# A nanobody against a Faecalicoccus pleomorphus immunoglobulin-like domain

The surface this nanobody covers is mostly β-sheet, with exposed valine, methionine and phenylalanine side chains among polar and charged ones. It belongs to an immunoglobulin-like domain-containing protein from Faecalicoccus pleomorphus.

Target sequence, possibly one domain of the protein: MEVINASPIMNAEDKTLTVGDTFDTMEGVSATDKEDGDLTDTIQITENTGDISKVGKYTVVYEVKDSDGIRVVQMIFVIVEEKQTDADDVAKPEDDL

Starting nanobody: EVQLVESGGGLVQPGGSLRLSCAASGFDFGDYPMAWFRQAPGKEREGVSGIIPVVGRTYYADSVKGRFTISSDNAKNTVYLQMNSLRPEDTAVYYCARANSRAVALLRPEYFDYWGKGTLVTVSS

Predicted structure:
């Protein structure tokens, strides 16, 4: 019995960032296929609505195609939040010394 | 509850045009890929076209490229399939579907768990 050719499996997760962070669009992103192996280097970013200088919810779309022409997409949301004012939220661990 | 309701099917002559609509409800419309599939008698269900409504990115089976156009009206939670230059081979029940996740092969039916009841398109003299 022949198994129907499997589609690539993509891994990518939603992100939460702070305004001013750097965003590495490929961090934590990978693709594999039972027939073709590791396809991560072939992933294309086909949409990126992000503006990491502004608070908002943005979309990134990744695409990969295997050697049989099967195309898998992964969309993620990138949430950019305001920079928190720090100082008093940082516990003073040295106080415990 | 997710609901998908297709409309716009009918009988059309070869070379004619038809526009299908899929009214979606029960979920945040822009959060999931959506697609049109079709099934002719005695054949397996096959992918026709897909869309990611939040960004407007579209996908097509090779057999319909240049003839069919998928689109969405996000304010109306509706996906459309404009079918031009119709051929007898396009005769099928057309189904609207929503992906079960944001990772999807847009033309493969196993990635879709939510389906409409379908609308029949017949292309015949």
């Amino acid at each position: 019995m022949e198994v129907i050719n499997a589609s690539p499996i993509m891994n990518a997760e939603d992100k939460t960032l702070t305004v001013g962070d750097t965003f590495d669009t490929m961090e934590g992103v990978s693709a594999t296929d039972k027939e073709d192996g590791d396809l991560t280097d072939t992933i294309q970013i086909t949409e990126n609505t992000g503006d990491i200088s502004k608070v908002g919810k943005y979309t990134v779309v990744y695409e990969v195609k295997d050697s049989d022409g099967i195309r898998v997409v992964q969309m993620i949301f990138v949430i950019v939040e305001e920079k928190q004012t720090d100082a008093d939220d940082v516990a003073k661990p040295e106080d415990d010394l | 509850e997710v609901q998908l309701v297709e409309s716009g099917g009918g009988l059309v002559q070869p070379g004619g045009s038809l526009r299908l609509s899929c009214a979606a409800s029960g979920f945040d419309f822009g959060d999931y890929p959506m697609a049109w599939f079709r099934q002719a008698p005695g054949k397996e269900r096959e992918g026709v076209s897909g869309i990611i409504p939040v960004v407007g990115r579209t996908y097509y089976a090779d057999s319909v490229k240049g003839r069919f156009t998928i689109s969405s009206d996000n304010a109306k939670n509706t996906v459309y399939l404009q079918m031009n230059s119709l051929r007898p081979e396009d005769t099928a029940v057309y189904y609207c579907a929503r992906a079960n996740s944001r990772a999807v092969a847009l033309l493969r039916p196993e990635y879709f768990d939510y389906w409409g009841k379908g609308t029949l398109v017949t292309v015949s003299s």

All structures and binding outcomes here are computed predictions, with no measurements behind them. Numbering is sequential along each chain rather than by an antibody scheme, and residues are the nanobody's unless assigned to the target.

Initially, CDR1 reaches target Lys57, Met75 and Phe77, CDR2 covers target Glu47, Thr59, Val61 and Glu63, and CDR3 pairs its backbone with target Val73 and Met75. Each variant is built from and compared with the reference, the best design so far.

## Variant 1

What does Ile52→Met + Arg102→Glu do?

Prediction: A much weaker binder is expected. Ile52 rests on target Val61 and Met75, and Arg102 on target Met75 and Phe77, but the variant has no reliable pose. Either the flexible methionine or the charge reversal could be responsible.

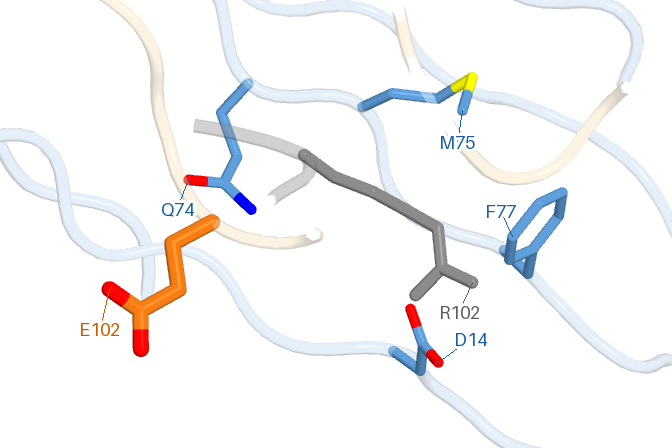
Arg102→Glu near target Asp14, Met75 and Phe77, with the old side chain gray, the new orange and target residues blue. Here and below, any dashes link polar atoms that lie close in one sampled model; the text goes by what most predictions agree on, which may be fewer bonds.

## Variant 2

How does Ile52→Phe + Val104→Leu fare?

Prediction: It is expected to be a weaker binder. Leu104 preserves the backbone hydrogen bond, while Phe52 trades target Val61 for Val73. Pro33 and Val54 lose their packing, suggesting that added bulk unsettles CDR1 and CDR2.

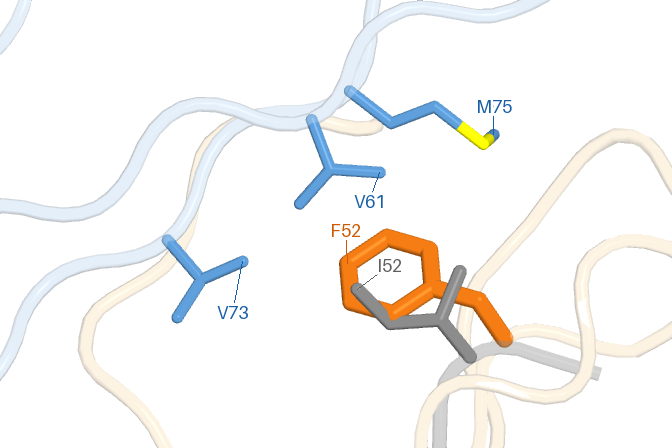
Ile52→Phe beside target Val61, Val73 and Met75.

## Variant 3

What follows from Leu106→Ser + Arg108→Lys in CDR3?

Prediction: Expect a weaker binder. Ser106 hydrogen-bonds to the backbone of target Arg71 but gives up leucine's packing against target Val73. Lys108 loses arginine's bond to the backbone of target Asn5 and only grazes target Ile70, while Arg57 loses its bond to target Thr46. The gain apparently cannot cover these losses.

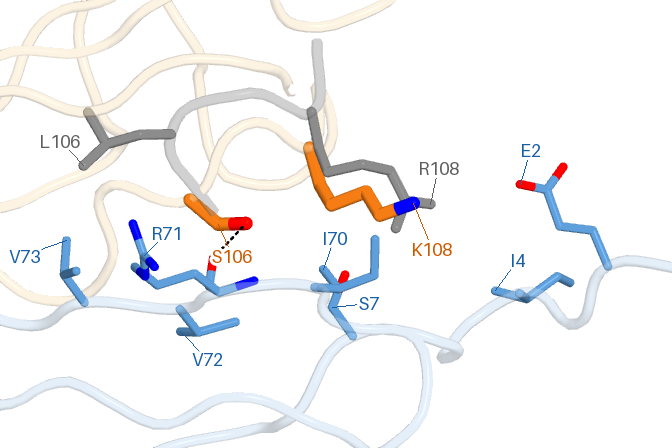
Leu106→Ser + Arg108→Lys near target Ile70, Arg71 and Val73.

## Variant 4

What about Val54→Pro + Val55→Pro in CDR2?

Prediction: This pair is expected to give a weaker binder. Both valines lie against target Thr59; Pro54 hardly reaches it, and Pro55 meets target Glu47 and Thr49. Ile52 and Pro53 gain contacts, but consecutive prolines may stiffen the loop into a less suitable shape.

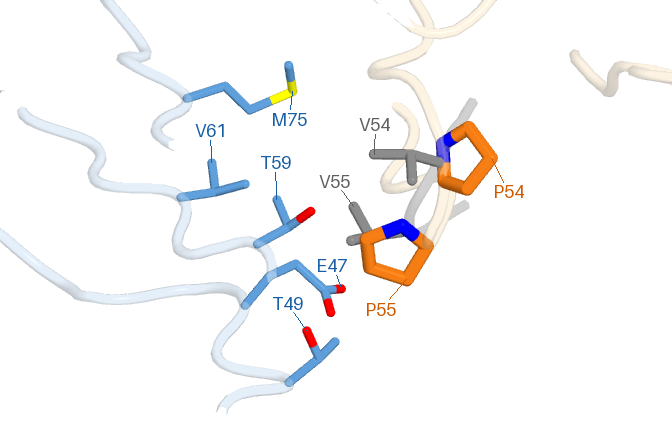
Val54→Pro + Val55→Pro beside target Glu47, Thr49 and Thr59.

## Variant 5

How does Pro33→Phe + Asn100→Arg compare?

Prediction: The variant is expected to be a stronger binder and becomes the reference. Phe33 in CDR1 contacts target Val73, whereas proline met target Met75. Ala103 gains packing against target Gln74, and Leu106 gains packing and a backbone hydrogen bond with target Arg71, which Tyr59 leaves. The ring may help seat CDR3, though Arg100 could contribute despite having no lasting target contact.

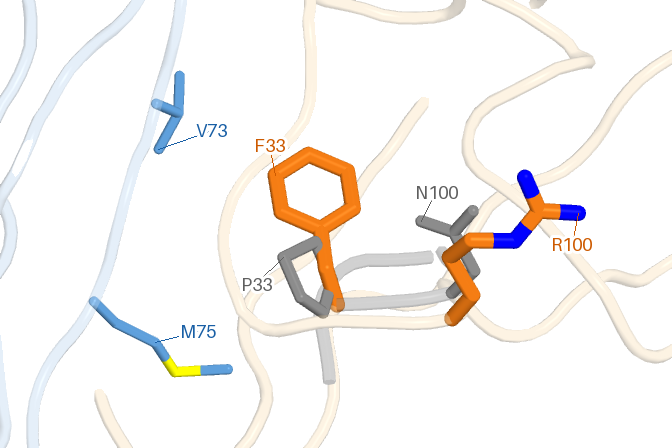
Pro33→Phe + Asn100→Arg with target Val73 and Met75.

## Variant 6

What happens with Arg102→Leu + Val104→Asn?

Prediction: A weaker binder is the expected result. The old residues pair with the backbone of target Met75 and Val73, and Arg102 forms a salt bridge with target Asp14. Their replacements merely brush the surface. Although Ser101 now bonds to target Met75, CDR3 appears to have slipped out of alignment.

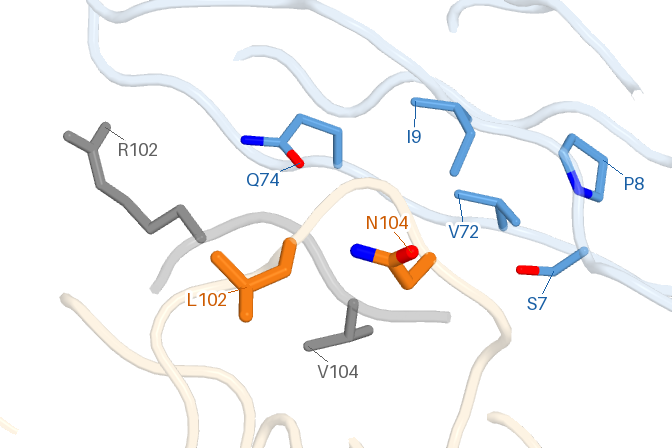
Arg102→Leu + Val104→Asn near target Ser7, Val72 and Gln74, with the old binder laid onto the new pose.

## Variant 7

What comes of Arg102→Asn + Ala103→Val + Ala105→Val + Tyr111→Trp?

Prediction: These changes are expected to make a stronger binder, and all carry forward. Asn102 loses the salt bridge but keeps the backbone pairing and adds a hydrogen bond to the backbone of target Met75. Val103 stays against target Gln74, Val105 makes only glancing contact, and Trp111 loses tyrosine's bond to target Ser7. Valines favor extended strands and may steady CDR3, but no single change can be credited.

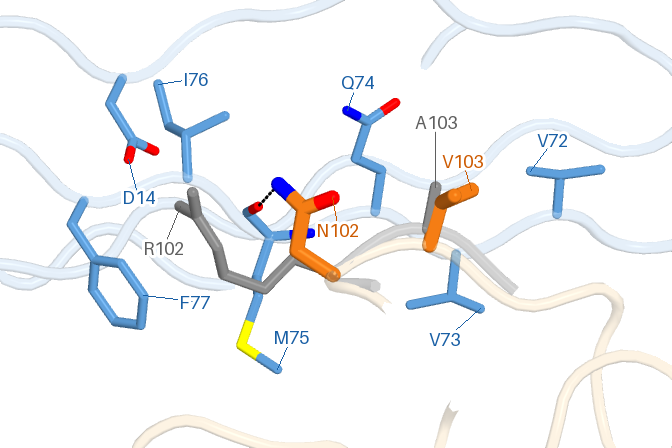
Arg102→Asn + Ala103→Val beside target Asp14, Gln74 and Met75.

## Variant 8

Where does Tyr59→Val + Asn102→Leu + Val104→Gly + Leu106→Trp lead?

Prediction: It is expected to be a far weaker binder. The changes remove Tyr59's hydrogen bond to target Glu63 and alter the residues paired with target Met75, Val73 and Arg71. Glycine's flexibility might loosen that pairing, but no dependable pose is available to show it.

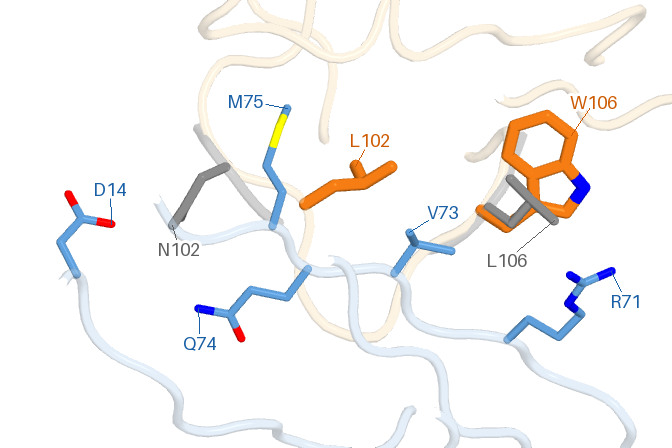
Asn102→Leu + Leu106→Trp laid onto the reference pose, near target Arg71, Val73 and Met75.

## Variant 9

What is the effect of Asp31→Leu + Tyr32→Trp + Val55→Ile + Tyr59→Arg?

Prediction: Expect a much weaker binder, with no trustworthy placement on the target. Leucine cannot reproduce Asp31's salt bridge to target Lys57, and Arg59 replaces a ring lying against target Glu63 and Val73. Either could matter, as could the added bulk at 32 and 55.

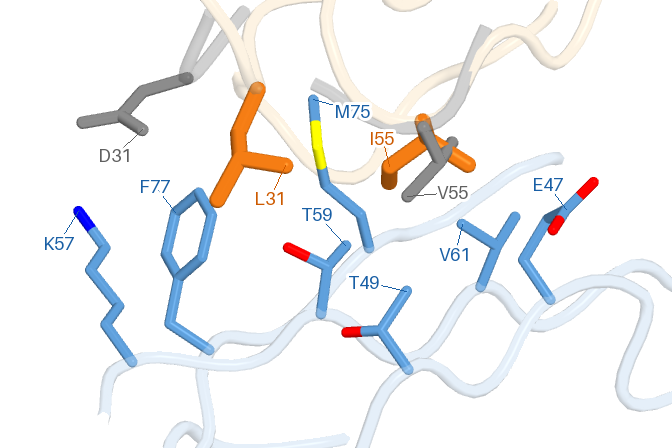
Asp31→Leu + Val55→Ile laid onto the reference pose, near target Glu47, Lys57, Thr59 and Phe77.

## Variant 10

How does Asn102→Met + Arg108→Tyr turn out?

Prediction: An about equally strong binder is expected, so the reference stays. Met102 retains the backbone pairing and exchanges asparagine's extra hydrogen bond for contact with target Phe77. Tyr108 reaches target Val3, whereas arginine only skimmed target Ile70. Gains and losses may cancel.

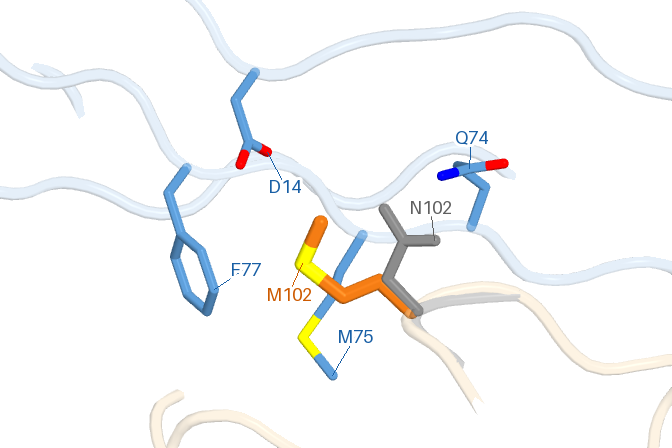
Asn102→Met beside target Gln74, Met75 and Phe77.

## Variant 11

What does Tyr32→Ile + Phe33→Val + Val104→Tyr + Trp111→Thr produce?

Prediction: This combination is expected to be a much weaker binder. Tyr104 keeps its backbone bond and adds packing against target Val73, but Val33 no longer reaches that residue. Tyr32 and Trp111 scarcely touch the target, so their rings may matter, if at all, by supporting the loops.

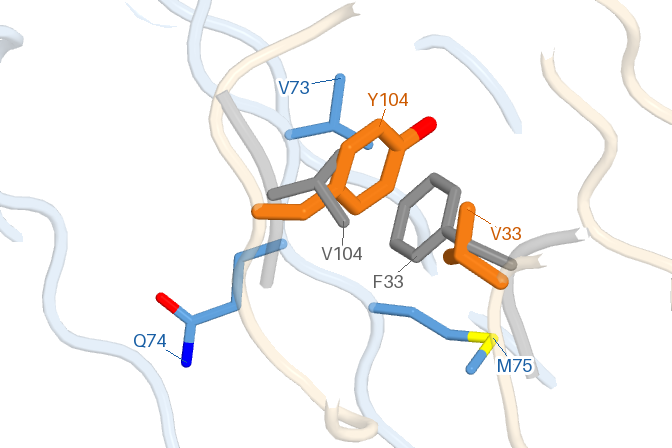
Phe33→Val + Val104→Tyr near target Val73, Gln74 and Met75.

## Variant 12

And Tyr59→Ala + Val103→Ala + Val105→Gly + Glu110→Asp?

Prediction: The expectation is a far weaker binder. Ala59 cannot supply tyrosine's bond to target Glu63, Ala103 offers less surface to target Gln74, and Gly105 may slacken CDR3. Glu110 only brushes target Ile4. Without a credible pose, the cause remains uncertain.

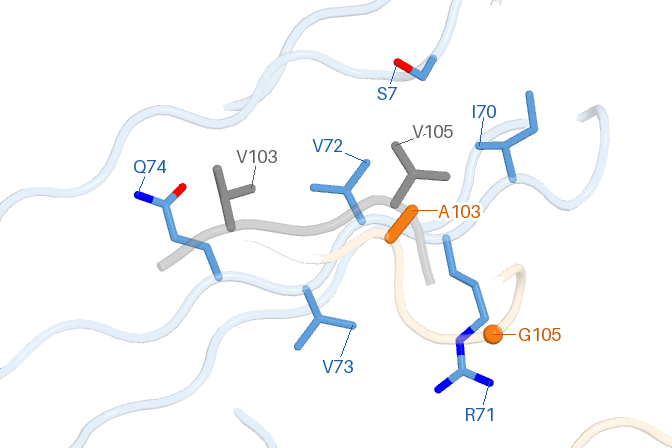
Val103→Ala + Val105→Gly laid onto the reference pose, near target Ser7, Val72 and Gln74.

## Variant 13

What results from Asp28→Ile + Asp113→Ala?

Prediction: A stronger binder is expected, and it becomes the reference. Neither position, in CDR1 and CDR3 respectively, holds a target contact before or after. Arg57 is no longer close to the like-charged target Arg71, which may help, but the contacts do not otherwise explain the gain.

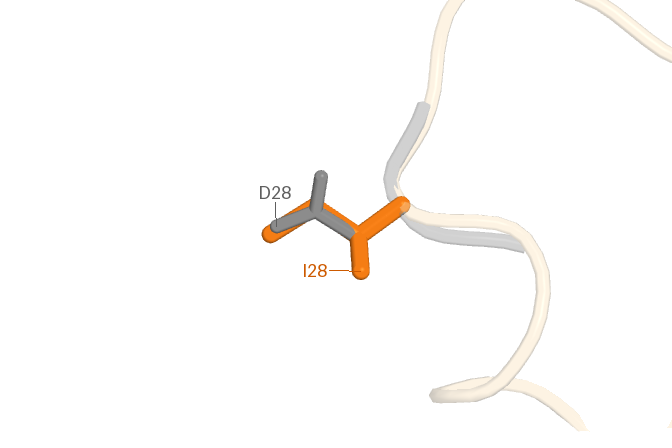
Asp28→Ile, with no target residue close enough to draw.

## Variant 14

How does Phe33→Pro + Val103→Ile + Arg108→Gln + Ala113→Asp fare?

Prediction: It is expected to be a much weaker binder. Phe33 now spans target Val73, Gln74 and Met75, while proline only grazes the last. Ile52 also loses target Met75, and Leu106 its backbone bond to target Arg71. Contacts at 103 and 108 are unchanged, so suspicion falls on the reversions at 33 and 113.

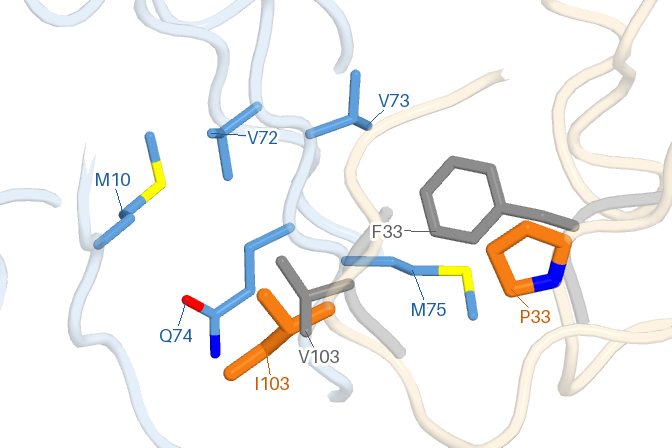
Phe33→Pro + Val103→Ile beside target Val73, Gln74 and Met75.

## Variant 15

What happens with Arg57→His + Val105→Leu?

Prediction: A far weaker binder is expected. Arg57 hydrogen-bonds to target Thr46 and forms salt bridges with target Glu47 and Glu63. Histidine, shorter and mostly neutral, retains only packing against target Thr46. That loss probably outweighs Leu105's closer contact with target Ser7 and Val72.

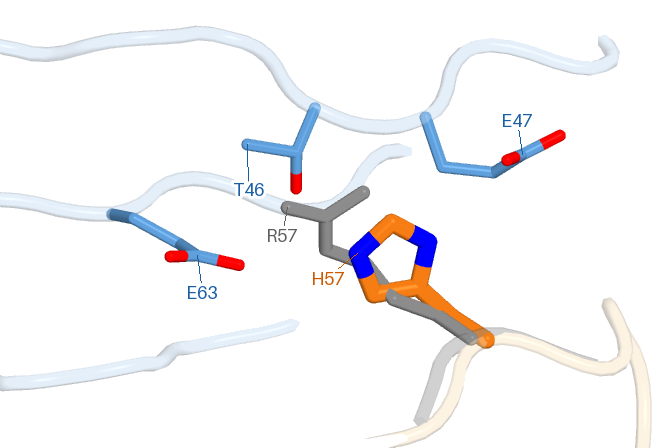
Arg57→His near target Thr46, Glu47 and Glu63.

## Variant 16

What does Phe33→Gln + Arg108→Glu do?

Prediction: The variant is expected to bind about as well as the reference, which is retained. Gln33 covers less of the target but still contacts target Val73 and hydrogen-bonds to its backbone, perhaps compensating for the ring. Glu108 gives up only a faint contact with target Ile70.

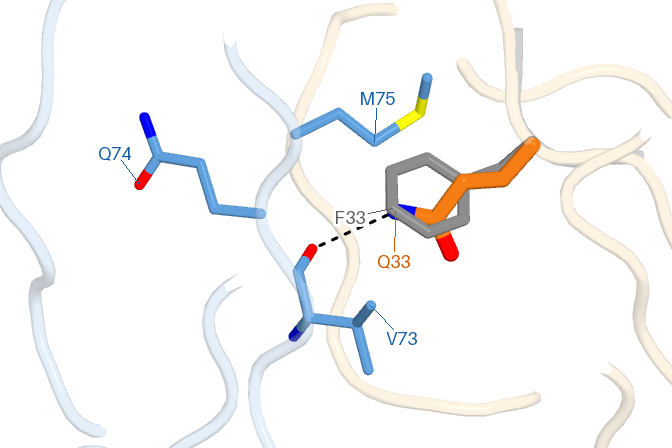
Phe33→Gln beside target Val73, Gln74 and Met75.

## Variant 17

What follows from Asp31→Thr + Phe33→Leu + Asn102→Ser + Val104→Thr?

Prediction: Together they are expected to yield a much weaker binder. Thr31 lacks the charge that pairs with target Lys57, and the other changes affect residues lying along target Val73 to Met75. No reliable pose emerges to separate these effects.

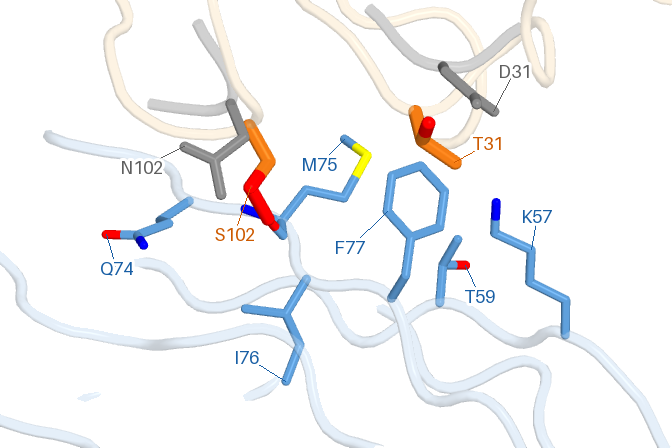
Asp31→Thr + Asn102→Ser near target Lys57, Met75 and Phe77.

## Variant 18

How does Ile52→Val + Trp111→Gln compare?

Prediction: Expect a far weaker binder. The shorter Val52 keeps target Met75 but loses target Val61, and Arg57 loses its hydrogen bond to target Thr46 and salt bridge to target Glu47. CDR2 may sit less snugly, though replacing Trp111, which only skims target Ser7, could also contribute.

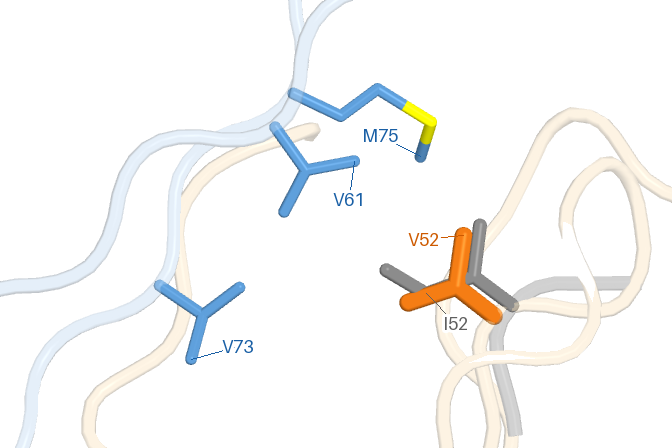
Ile52→Val beside target Val61, Val73 and Met75.

## What this target wants

The best design is variant 13, which includes the changes from variants 5 and 7 and is expected to be a much stronger binder than the starting nanobody.

Final sequence: EVQLVESGGGLVQPGGSLRLSCAASGFIFGDYFMAWFRQAPGKEREGVSGIIPVVGRTYYADSVKGRFTISSDNAKNTVYLQMNSLRPEDTAVYYCARARSNVVVLLRPEWFAYWGKGTLVTVSS

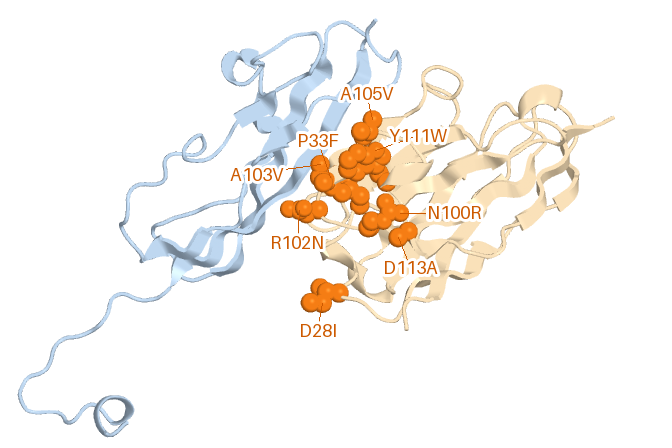
The final complex, with the target pale blue, the binder pale orange and side chains that differ from the start as orange spheres.

The predictions favor a CDR3 that lies along the target's strand, with positions 102, 104 and 106 pairing with the backbone of target Met75, Val73 and Arg71. Asparagine or methionine appears to suit 102, followed by valines at 103 to 105 and leucine at 106.

Over the hydrophobic patch, they favor isoleucine at 52, valines at 54 and 55, and a side chain at 33 that reaches target Val73, such as phenylalanine or glutamine. Around it, Asp31 complements target Lys57, Arg57 meets target Glu47 and Glu63, and Tyr59 bonds to target Glu63. Position 108 seems tolerant in the later designs, and replacing Asp28 and Asp113 together is favored.

Because the changes come in groups, these preferences are inferences. The predictions argue against resizing Ile52, putting prolines at 54 and 55, removing the charged and polar partners at 31, 57 and 59, or introducing CDR3 residues that may loosen its backbone pairing.